Client: An asparagine on one of my target's helices meets two different loops of my nanobody, and I want to understand the site around it. The target is a DUF3958 domain-containing protein from Bacillus, possibly just one domain of it.

The target sequence: MNQEIEQKMKVLSQDLMNLSEEQYQNQRAIQTQEQAEADFQELKIRSHRFFHRILETWHGDKEFFRFFTNIQLETQQIERSLFYKLEEQKETLIQEKQKLYNLENDLTHQKQKLAREANL

The starting nanobody: QVQLVESGGGLVQPGGSLRLSCVASGFIGPVYTDNWFRQAPGKEREFVAGVKSATGRTYYADSVKGRFTVSRDDAKNTVYLQMNSLKPEDTGVYYCKRKRFLSGDDLWGQGTQVTVSS

Predicted starting complex, target first:
């Protein structure tokens, strides 16, 4: 086997193993993101039930009803802001996953081509 | 063989800016992480910032977030650290480090001195 080909094969194998570690970390980050999304949905449900109960209870008191309605609107704004931040973060992680997958395919093809040239 | 050479350090007043460069030479595969570390006299090296080659994702120590920016120029095989709003606490020798999972040893540059003093 040509020493130059053998060295190139070693570097490609090292790159693929380093890439596998980055893919693992990306998968863990996606799992954490999914848990955060689930937790956010749980909080939204609890928030909805809380305000529904308060507004139903105080329906007949205009001043308290208006006060809690304003708080509910502010809470909904915060929930929307957090939703968009979570979606932006998820989109970034998925884009990184695709970049890693494309690089894996490229390096795997390079390694296979080099192995055929060396009759491996 | 791969070598890392830092440059761009110097003396600057608080609130000033510096841009550090780390030029890599030699054979380098496409999957690695470039990091900046710093070491003040009598202290251990501490992580400052990093960038992954495959994704371009960046990482920062809490003490420098919003003030420092790490970037790469693939054509020049160079990583940069843009340091803004410098504080006396940022004083130290700044090192470039390149990590590859299976290389065994991390590659370090010789360091460049950054001094923030009025």
């Amino acid at each position: 086997m040509n020493q130059e080909i053998e060295q190139k094969m070693k570097v490609l194998s090292q790159d693929l193993m380093n890439l596998s570690e980055e893919q693992y970390q990306n998968q863990r980050a996606i799992q954490t993101q999914e848990q955060a999304e689930a937790d956010f949905q749980e909080l939204k449900i609890r928030s909805h039930r809380f305000f529904h109960r308060i507004l139903e209870t105080w329906h007949g008191d205009k001043e308290f009803f208006r006060f809690f309605t304003n708080i509910q609107l502010e809470t909904q704004q915060i929930e929307r802001s957090l939703f968009y931040k979570l979606e932006e973060q998820k989109e970034t992680l998925i884009q990184e996953k695709q970049k890693l997958y494309n690089l894996e395919n490229d390096l795997t093809h390079q390694k296979q081509k080099l192995a055929r040239e060396a009759n491996l | 063989q791969v070598q890392l050479v830092e440059s761009g350090g110097g003396l600057v007043q608080p609130g000033g800016s510096l841009r550090l460069s780390c030029v890599a030479s030699g054979f380098i595969g496409p999957v690695y992480t470039d990091n900046w570390f710093r070491q003040a006299p009598g202290k251990e090296r501490e992580f400052v910032a990093g960038v992954k080659s495959a994704t371009g994702r960046t990482y920062y120590a809490d003490s420098v977030k919003g003030r420092f920016t790490v970037s790469r120029d693939d054509a020049k095989n160079t990583v940069y650290l843009q340091m803004n709003s410098l504080k006396p606490e940022d004083t130290g020798v700044y090192y470039c480090k390149r990590k590859r999972f299976l290389s065994g040893d991390d590659l370090w540059g010789q360091g460049t001195q950054v001094t923030v003093s009025s």

Consultant: That is target N18, numbering each chain sequentially rather than by an antibody scheme. The nanobody's CDR1 lies against target V11, D15, N18 and L107, CDR2 against E96 and L100, and CDR3 against D15, M17 and N18. Every structure and outcome here is a prediction, with no measured affinity behind it.

Client: Each step is compared with the baseline, the best design so far, and all replacements are in the nanobody. What about V31→Y with Y32→K in CDR1?

Consultant: V31 rests against target D15 and N18, while Y32 has no lasting contact. By the model, this variant is much less likely to bind, and it cannot be placed reliably. Tyrosine may be too large for the valine's space, though the lysine could also be responsible.

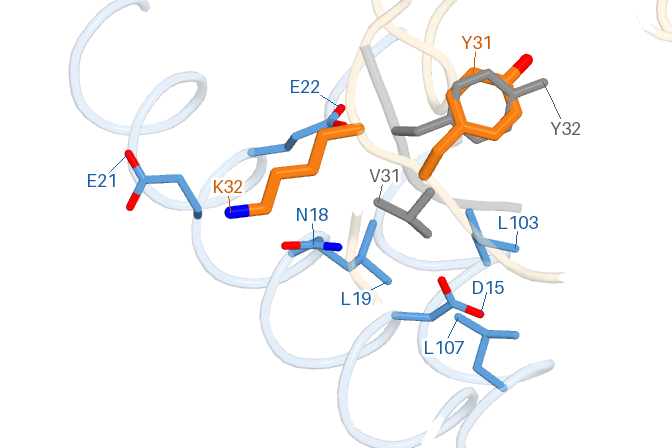
V31→Y and Y32→K overlaid on the earlier pose near target D15, N18 and L19, with old side chains gray, new ones orange and target residues blue. The close-ups each come from a single predicted structure, whose polar contacts are dashed; the text goes by what most predictions agree on, which may be fewer bonds.

Client: And P30→L in CDR1 with F101→Y in CDR3?

Consultant: P30 touches target D15 and L107; F101 lies against N18 and hydrogen-bonds to it through the backbone. The pair is predicted to make binding more likely, and both enter the baseline. L30 forms a backbone hydrogen bond to D15, plausibly because leucine has the amide hydrogen that proline lacks. Y101 keeps the N18 bond and meets E21.

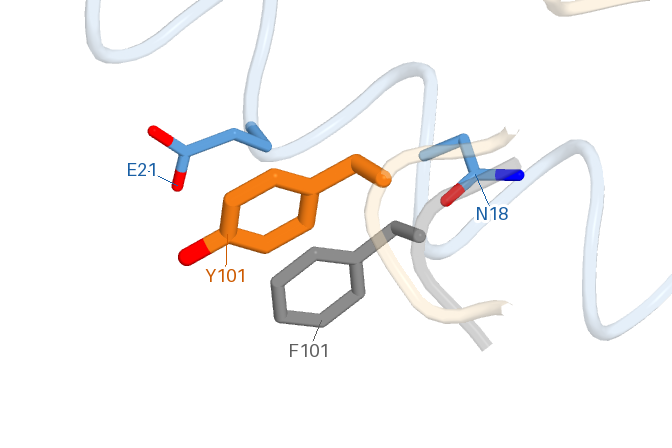
F101→Y beside target N18 and E21.

Client: Suppose I make I28→L and Y101→F.

Consultant: I28 in CDR1 touches target V11, and Y101 engages N18 and E21. The model rates binding about equally likely, so the baseline stays. Both new residues keep those contacts. The tyrosine hydroxyl seems dispensable here, which hints that L30 matters more in the previous step.

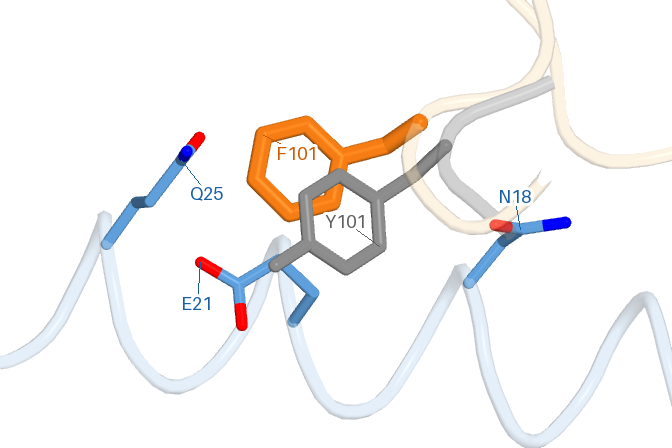
Y101→F near target N18, E21 and Q25.

Client: How does G29→R fare alongside R100→P?

Consultant: G29 in CDR1 only grazes target V11 and D15, while R100 in CDR3 forms a salt bridge with D15. Predicted binding becomes far less likely. R29 takes over the bridge and touches Q14, but P100 just brushes N18 and I28 leaves V11. Proline may distort CDR3 while arginine displaces its CDR1 neighbor.

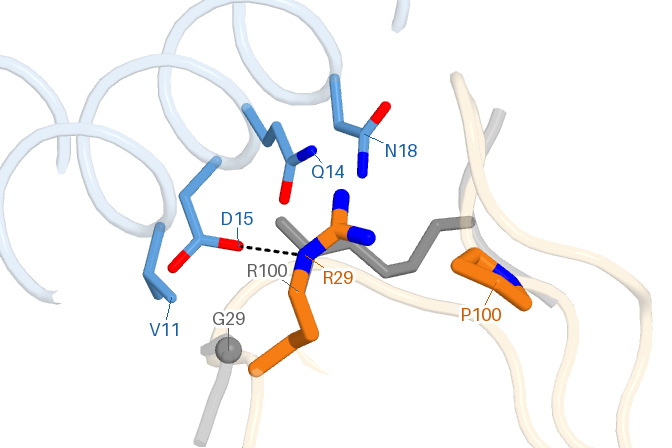
G29→R and R100→P with target V11, Q14, D15 and N18.

Client: What if G29→R comes with R57→H?

Consultant: Besides the lightly engaged glycine, that changes a CDR2 arginine that lies along target E96 and pairs with its charge. The model finds this much less likely to bind and offers no dependable pose. Histidine is shorter and mostly neutral, so it probably cannot replace that salt bridge, although R29 may share the blame.

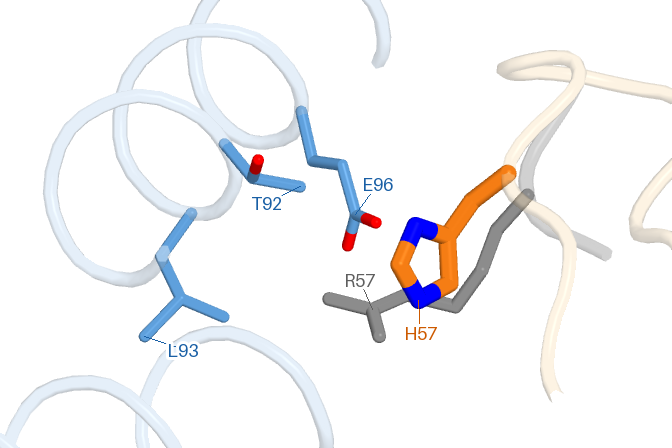
R57→H near target T92, L93 and E96.

Client: Take A54→V and R57→L, both in CDR2.

Consultant: A54 sits at the edge of contact with target L19, E22, K99, L100 and L103, and R57 has its E96 bridge. The variant is less likely to bind, by the model. V54 nestles against L100 and L103, and CDR3 gains contacts with Q14 and E22. L57 still touches E96 but has no charge, and that loss may outweigh the gains.

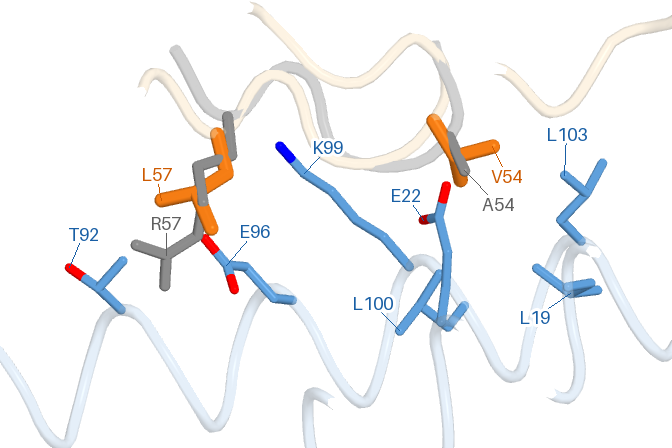
A54→V and R57→L with target E96, L100 and L103.

Client: What happens with L30→D and V31→H?

Consultant: In the baseline, both residues hydrogen-bond to target D15 through the backbone, and V31 also fits against D15, N18 and L19. Binding is computed to be far less likely, with no trustworthy arrangement. Aspartate could repel D15, and histidine could crowd the valine's niche.

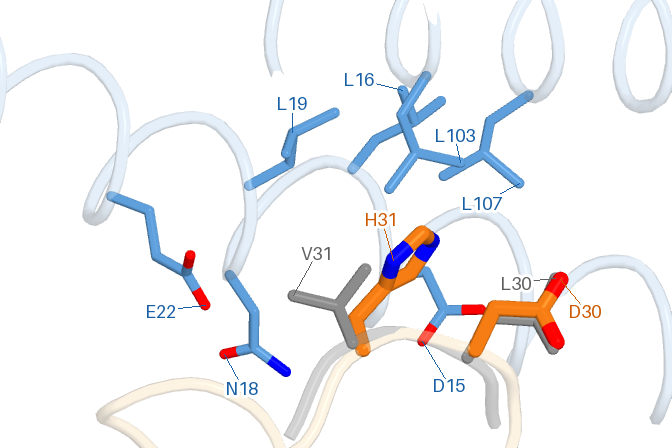
L30→D and V31→H overlaid on the earlier pose near target D15, N18 and L19.

Client: And G29→R together with R100→Y?

Consultant: Again the glycine skims target V11 and D15, and R100 bridges to D15. The prediction is a design less likely to bind. R29 reaches V11, Q14 and D15, and Y101 gains E22, but I28 loses V11 and Y100 hardly meets N18. The drop is smaller than with G29→R and R100→P, so position 100 appears to tolerate tyrosine better than proline.

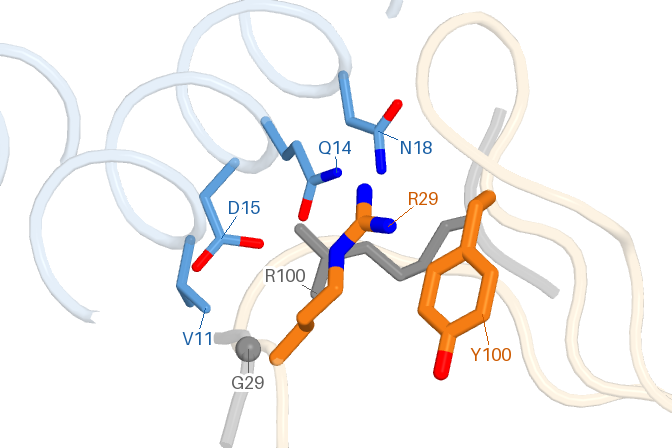
G29→R and R100→Y beside target V11, Q14, D15 and N18.

Client: How about G29→L with V31→R?

Consultant: G29 has only its faint contacts, whereas V31 is tucked against target D15, N18 and L19. By the model, the chance of binding falls sharply, and the pose is unresolved. Arginine might seem to suit an acidic neighbor, but there may be no room for it. The leucine's share is unclear.

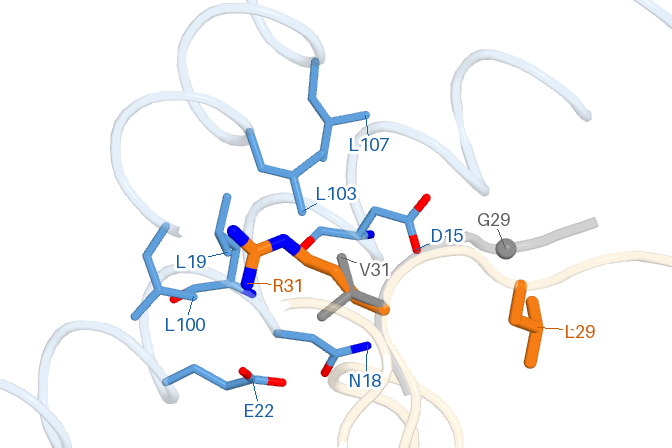
G29→L and V31→R overlaid on the earlier pose near target D15, N18 and L19.

Client: What do I28→V and L30→P do?

Consultant: I28 supplies the contact with target V11, and L30 a backbone bond to D15. The model makes this one much less likely to bind. V28 falls short of V11, and P30 touches L107 without bonding to D15. V31 also loses its D15 bond and its L19 contact, and R57 lies less closely along E96. Proline probably upsets the loop's seating, with the shorter valine perhaps contributing.

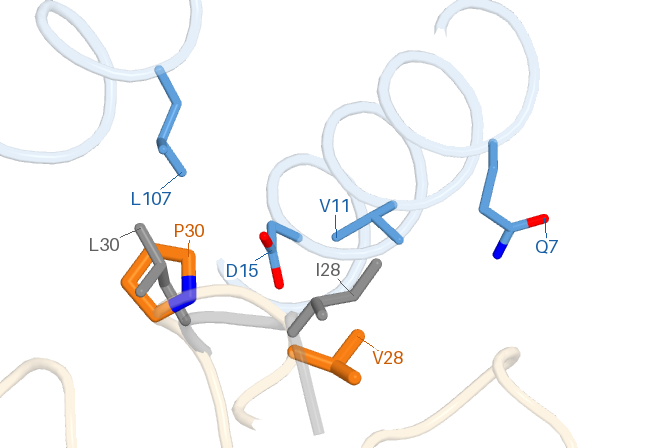
I28→V and L30→P with target V11, D15 and L107.

Client: Consider V31→K with L102→I.

Consultant: V31 occupies its niche by target D15, N18 and L19; L102 in CDR3 touches M17 and makes a backbone bond to N18. This design is far less likely to bind in the prediction, which settles on no credible complex. A long, charged lysine may fit the niche poorly, and isoleucine's branching could disturb the CDR3 backbone.

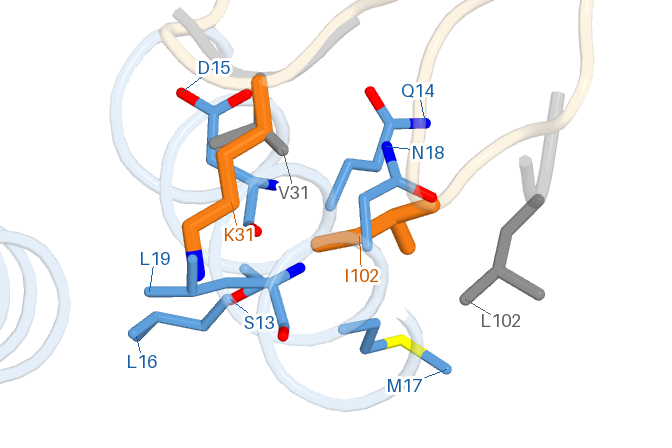
V31→K and L102→I overlaid on the earlier pose near target D15, M17 and N18.

Client: And G29→H with Y101→F?

Consultant: G29 is just within reach of target V11 and D15, and Y101 holds N18 and E21. The modelled likelihood of binding is essentially unchanged, so neither is kept. H29 meets V11 and D15 and hydrogen-bonds to Q14, while F101 retains the tyrosine's contacts. R100 loses its D15 bridge, so gains and losses may cancel.

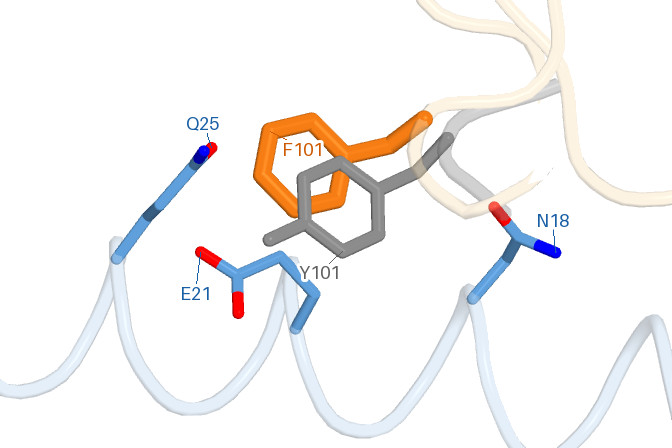
Y101→F with target N18, E21 and Q25.

Client: What of two lysines, V31→K and R57→K?

Consultant: V31 sits against target D15, N18 and L19, and R57 pairs with E96. The model judges binding much less likely and cannot position the nanobody with confidence. K57 preserves the charge, so suspicion falls on K31, shared with another unplaced variant, but neither replacement is isolated.

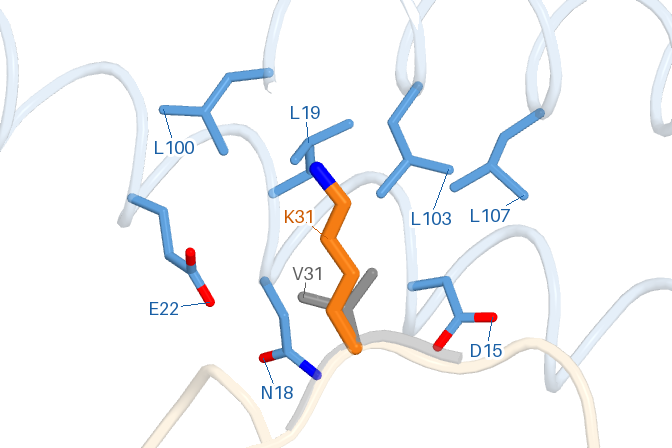
V31→K overlaid on the earlier pose near target D15, N18 and L19.

Client: What comes of A54→E and T55→W in CDR2?

Consultant: A54 lightly borders target L19, E22, K99, L100 and L103. T55 touches E96 and L100 and has a backbone bond to K99. Binding is far less likely, by the model, and no clear pose emerges. Glutamate would put charge among leucines and near E22, while tryptophan may be too bulky.

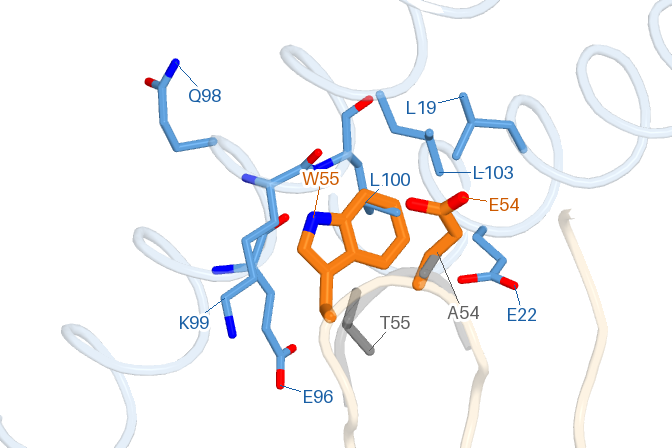
A54→E and T55→W overlaid on the earlier pose near target E22, E96, K99 and L100.

Client: Now G29→P with R100→K?

Consultant: These replace the glycine skirting target V11 and D15 and the arginine bridging to D15. The result is predicted to be much less likely to bind. P29 stays as peripheral as glycine, K100 finds no stable partner, I28 leaves V11 and Y101 leaves E21. Proline may strain CDR1, and positive charge alone seems insufficient at 100.

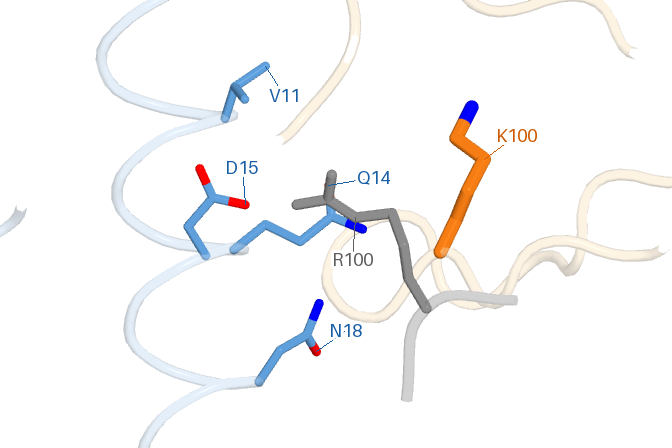
R100→K near target Q14, D15 and N18.

Client: What about L102→Y and S103→F in CDR3?

Consultant: L102 touches target M17 and bonds to N18 through the backbone; S103 makes no consistent contact. By the model, this pair is more likely to bind, and both join the baseline. Y102 keeps the N18 bond, spreads across M17, N18 and E21, and hydrogen-bonds to E21. F103 covers Q14 and M17. Y101 gains E22, and R100 trades its D15 bridge for contact with N18. The rings probably bury more of the helix around the methionine, though their contributions cannot be separated.

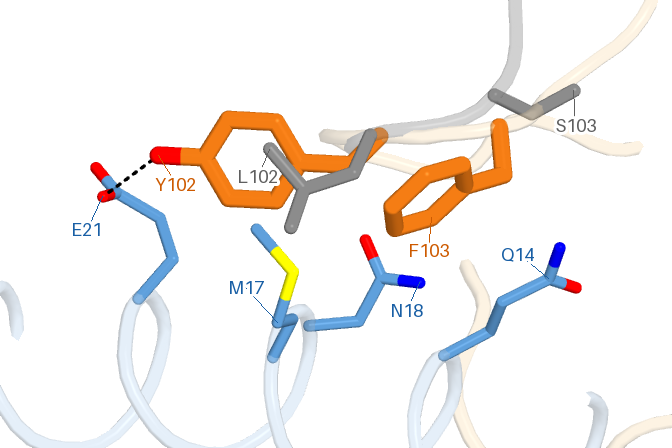
L102→Y and S103→F against target Q14, M17, N18 and E21.

Client: And R100→K with F103→Y?

Consultant: R100 now leans on target N18, and F103 on Q14 and M17. The model finds the variant less likely to bind. Neither new residue holds a contact. Y101 shifts to Q14, giving up E21, E22 and its N18 bond, while V31 gains a backbone bond to N18. CDR3 seems to slide, through either the added hydroxyl or the missing arginine.

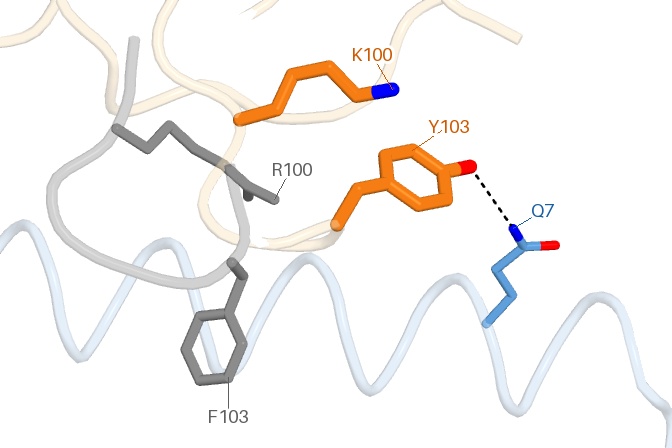
R100→K and F103→Y, with the old binder laid onto the new pose and target Q7 drawn.

Client: How do A54→N and Y102→W fare?

Consultant: A54 borders the leucine-rich patch around target L100, and Y102 spans M17, N18 and E21, bonding to N18 and E21. Computed binding is far less likely, with no convincing placement. Asparagine may be too polar for that patch, and tryptophan is larger and lacks tyrosine's hydroxyl.

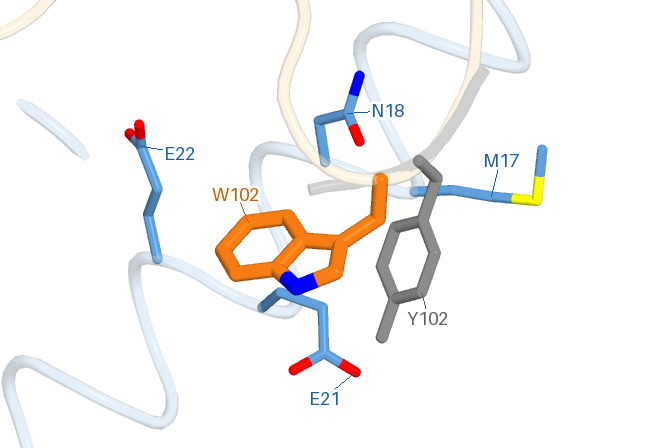
Y102→W near target M17, N18, E21 and E22.

Client: Which design comes out best overall?

Consultant: The one carrying P30→L, F101→Y, L102→Y and S103→F. By the model it is far more likely to bind than the start, with a confidently predicted interface in which Y101 also hydrogen-bonds to target Q25.

Its sequence: QVQLVESGGGLVQPGGSLRLSCVASGFIGLVYTDNWFRQAPGKEREFVAGVKSATGRTYYADSVKGRFTVSRDDAKNTVYLQMNSLKPEDTGVYYCKRKRYYFGDDLWGQGTQVTVSS

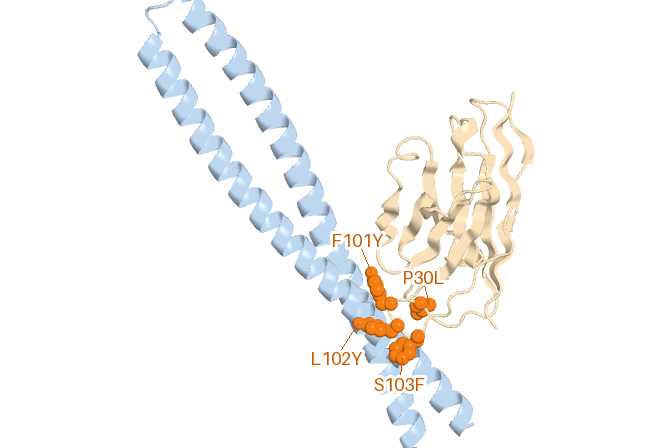
The final complex, target pale blue and nanobody pale orange, with side chains that differ from the start as orange spheres.

Client: So what does this target want from a binder?

Consultant: The predictions favor backbone hydrogen bonds to target D15 from nanobody positions 30 and 31, and to target N18 from 101 and 102. In CDR1, that suggests isoleucine or leucine at 28 against V11, leucine at 30 and a compact valine at 31. In CDR3, they favor arginine at 100, tyrosine or phenylalanine at 101, tyrosine at 102 and phenylalanine at 103, covering the helix from Q14 to Q25. In CDR2, they favor keeping A54 and T55 small near target L100, and R57 paired with E96.

They disfavor bulky or charged residues at 31, proline at 29, 30 or 100, arginine at 29, polar residues at 54, and giving up either interface arginine. Since the replacements all come in pairs, these preferences are inferences, with the most repeated support for keeping V31.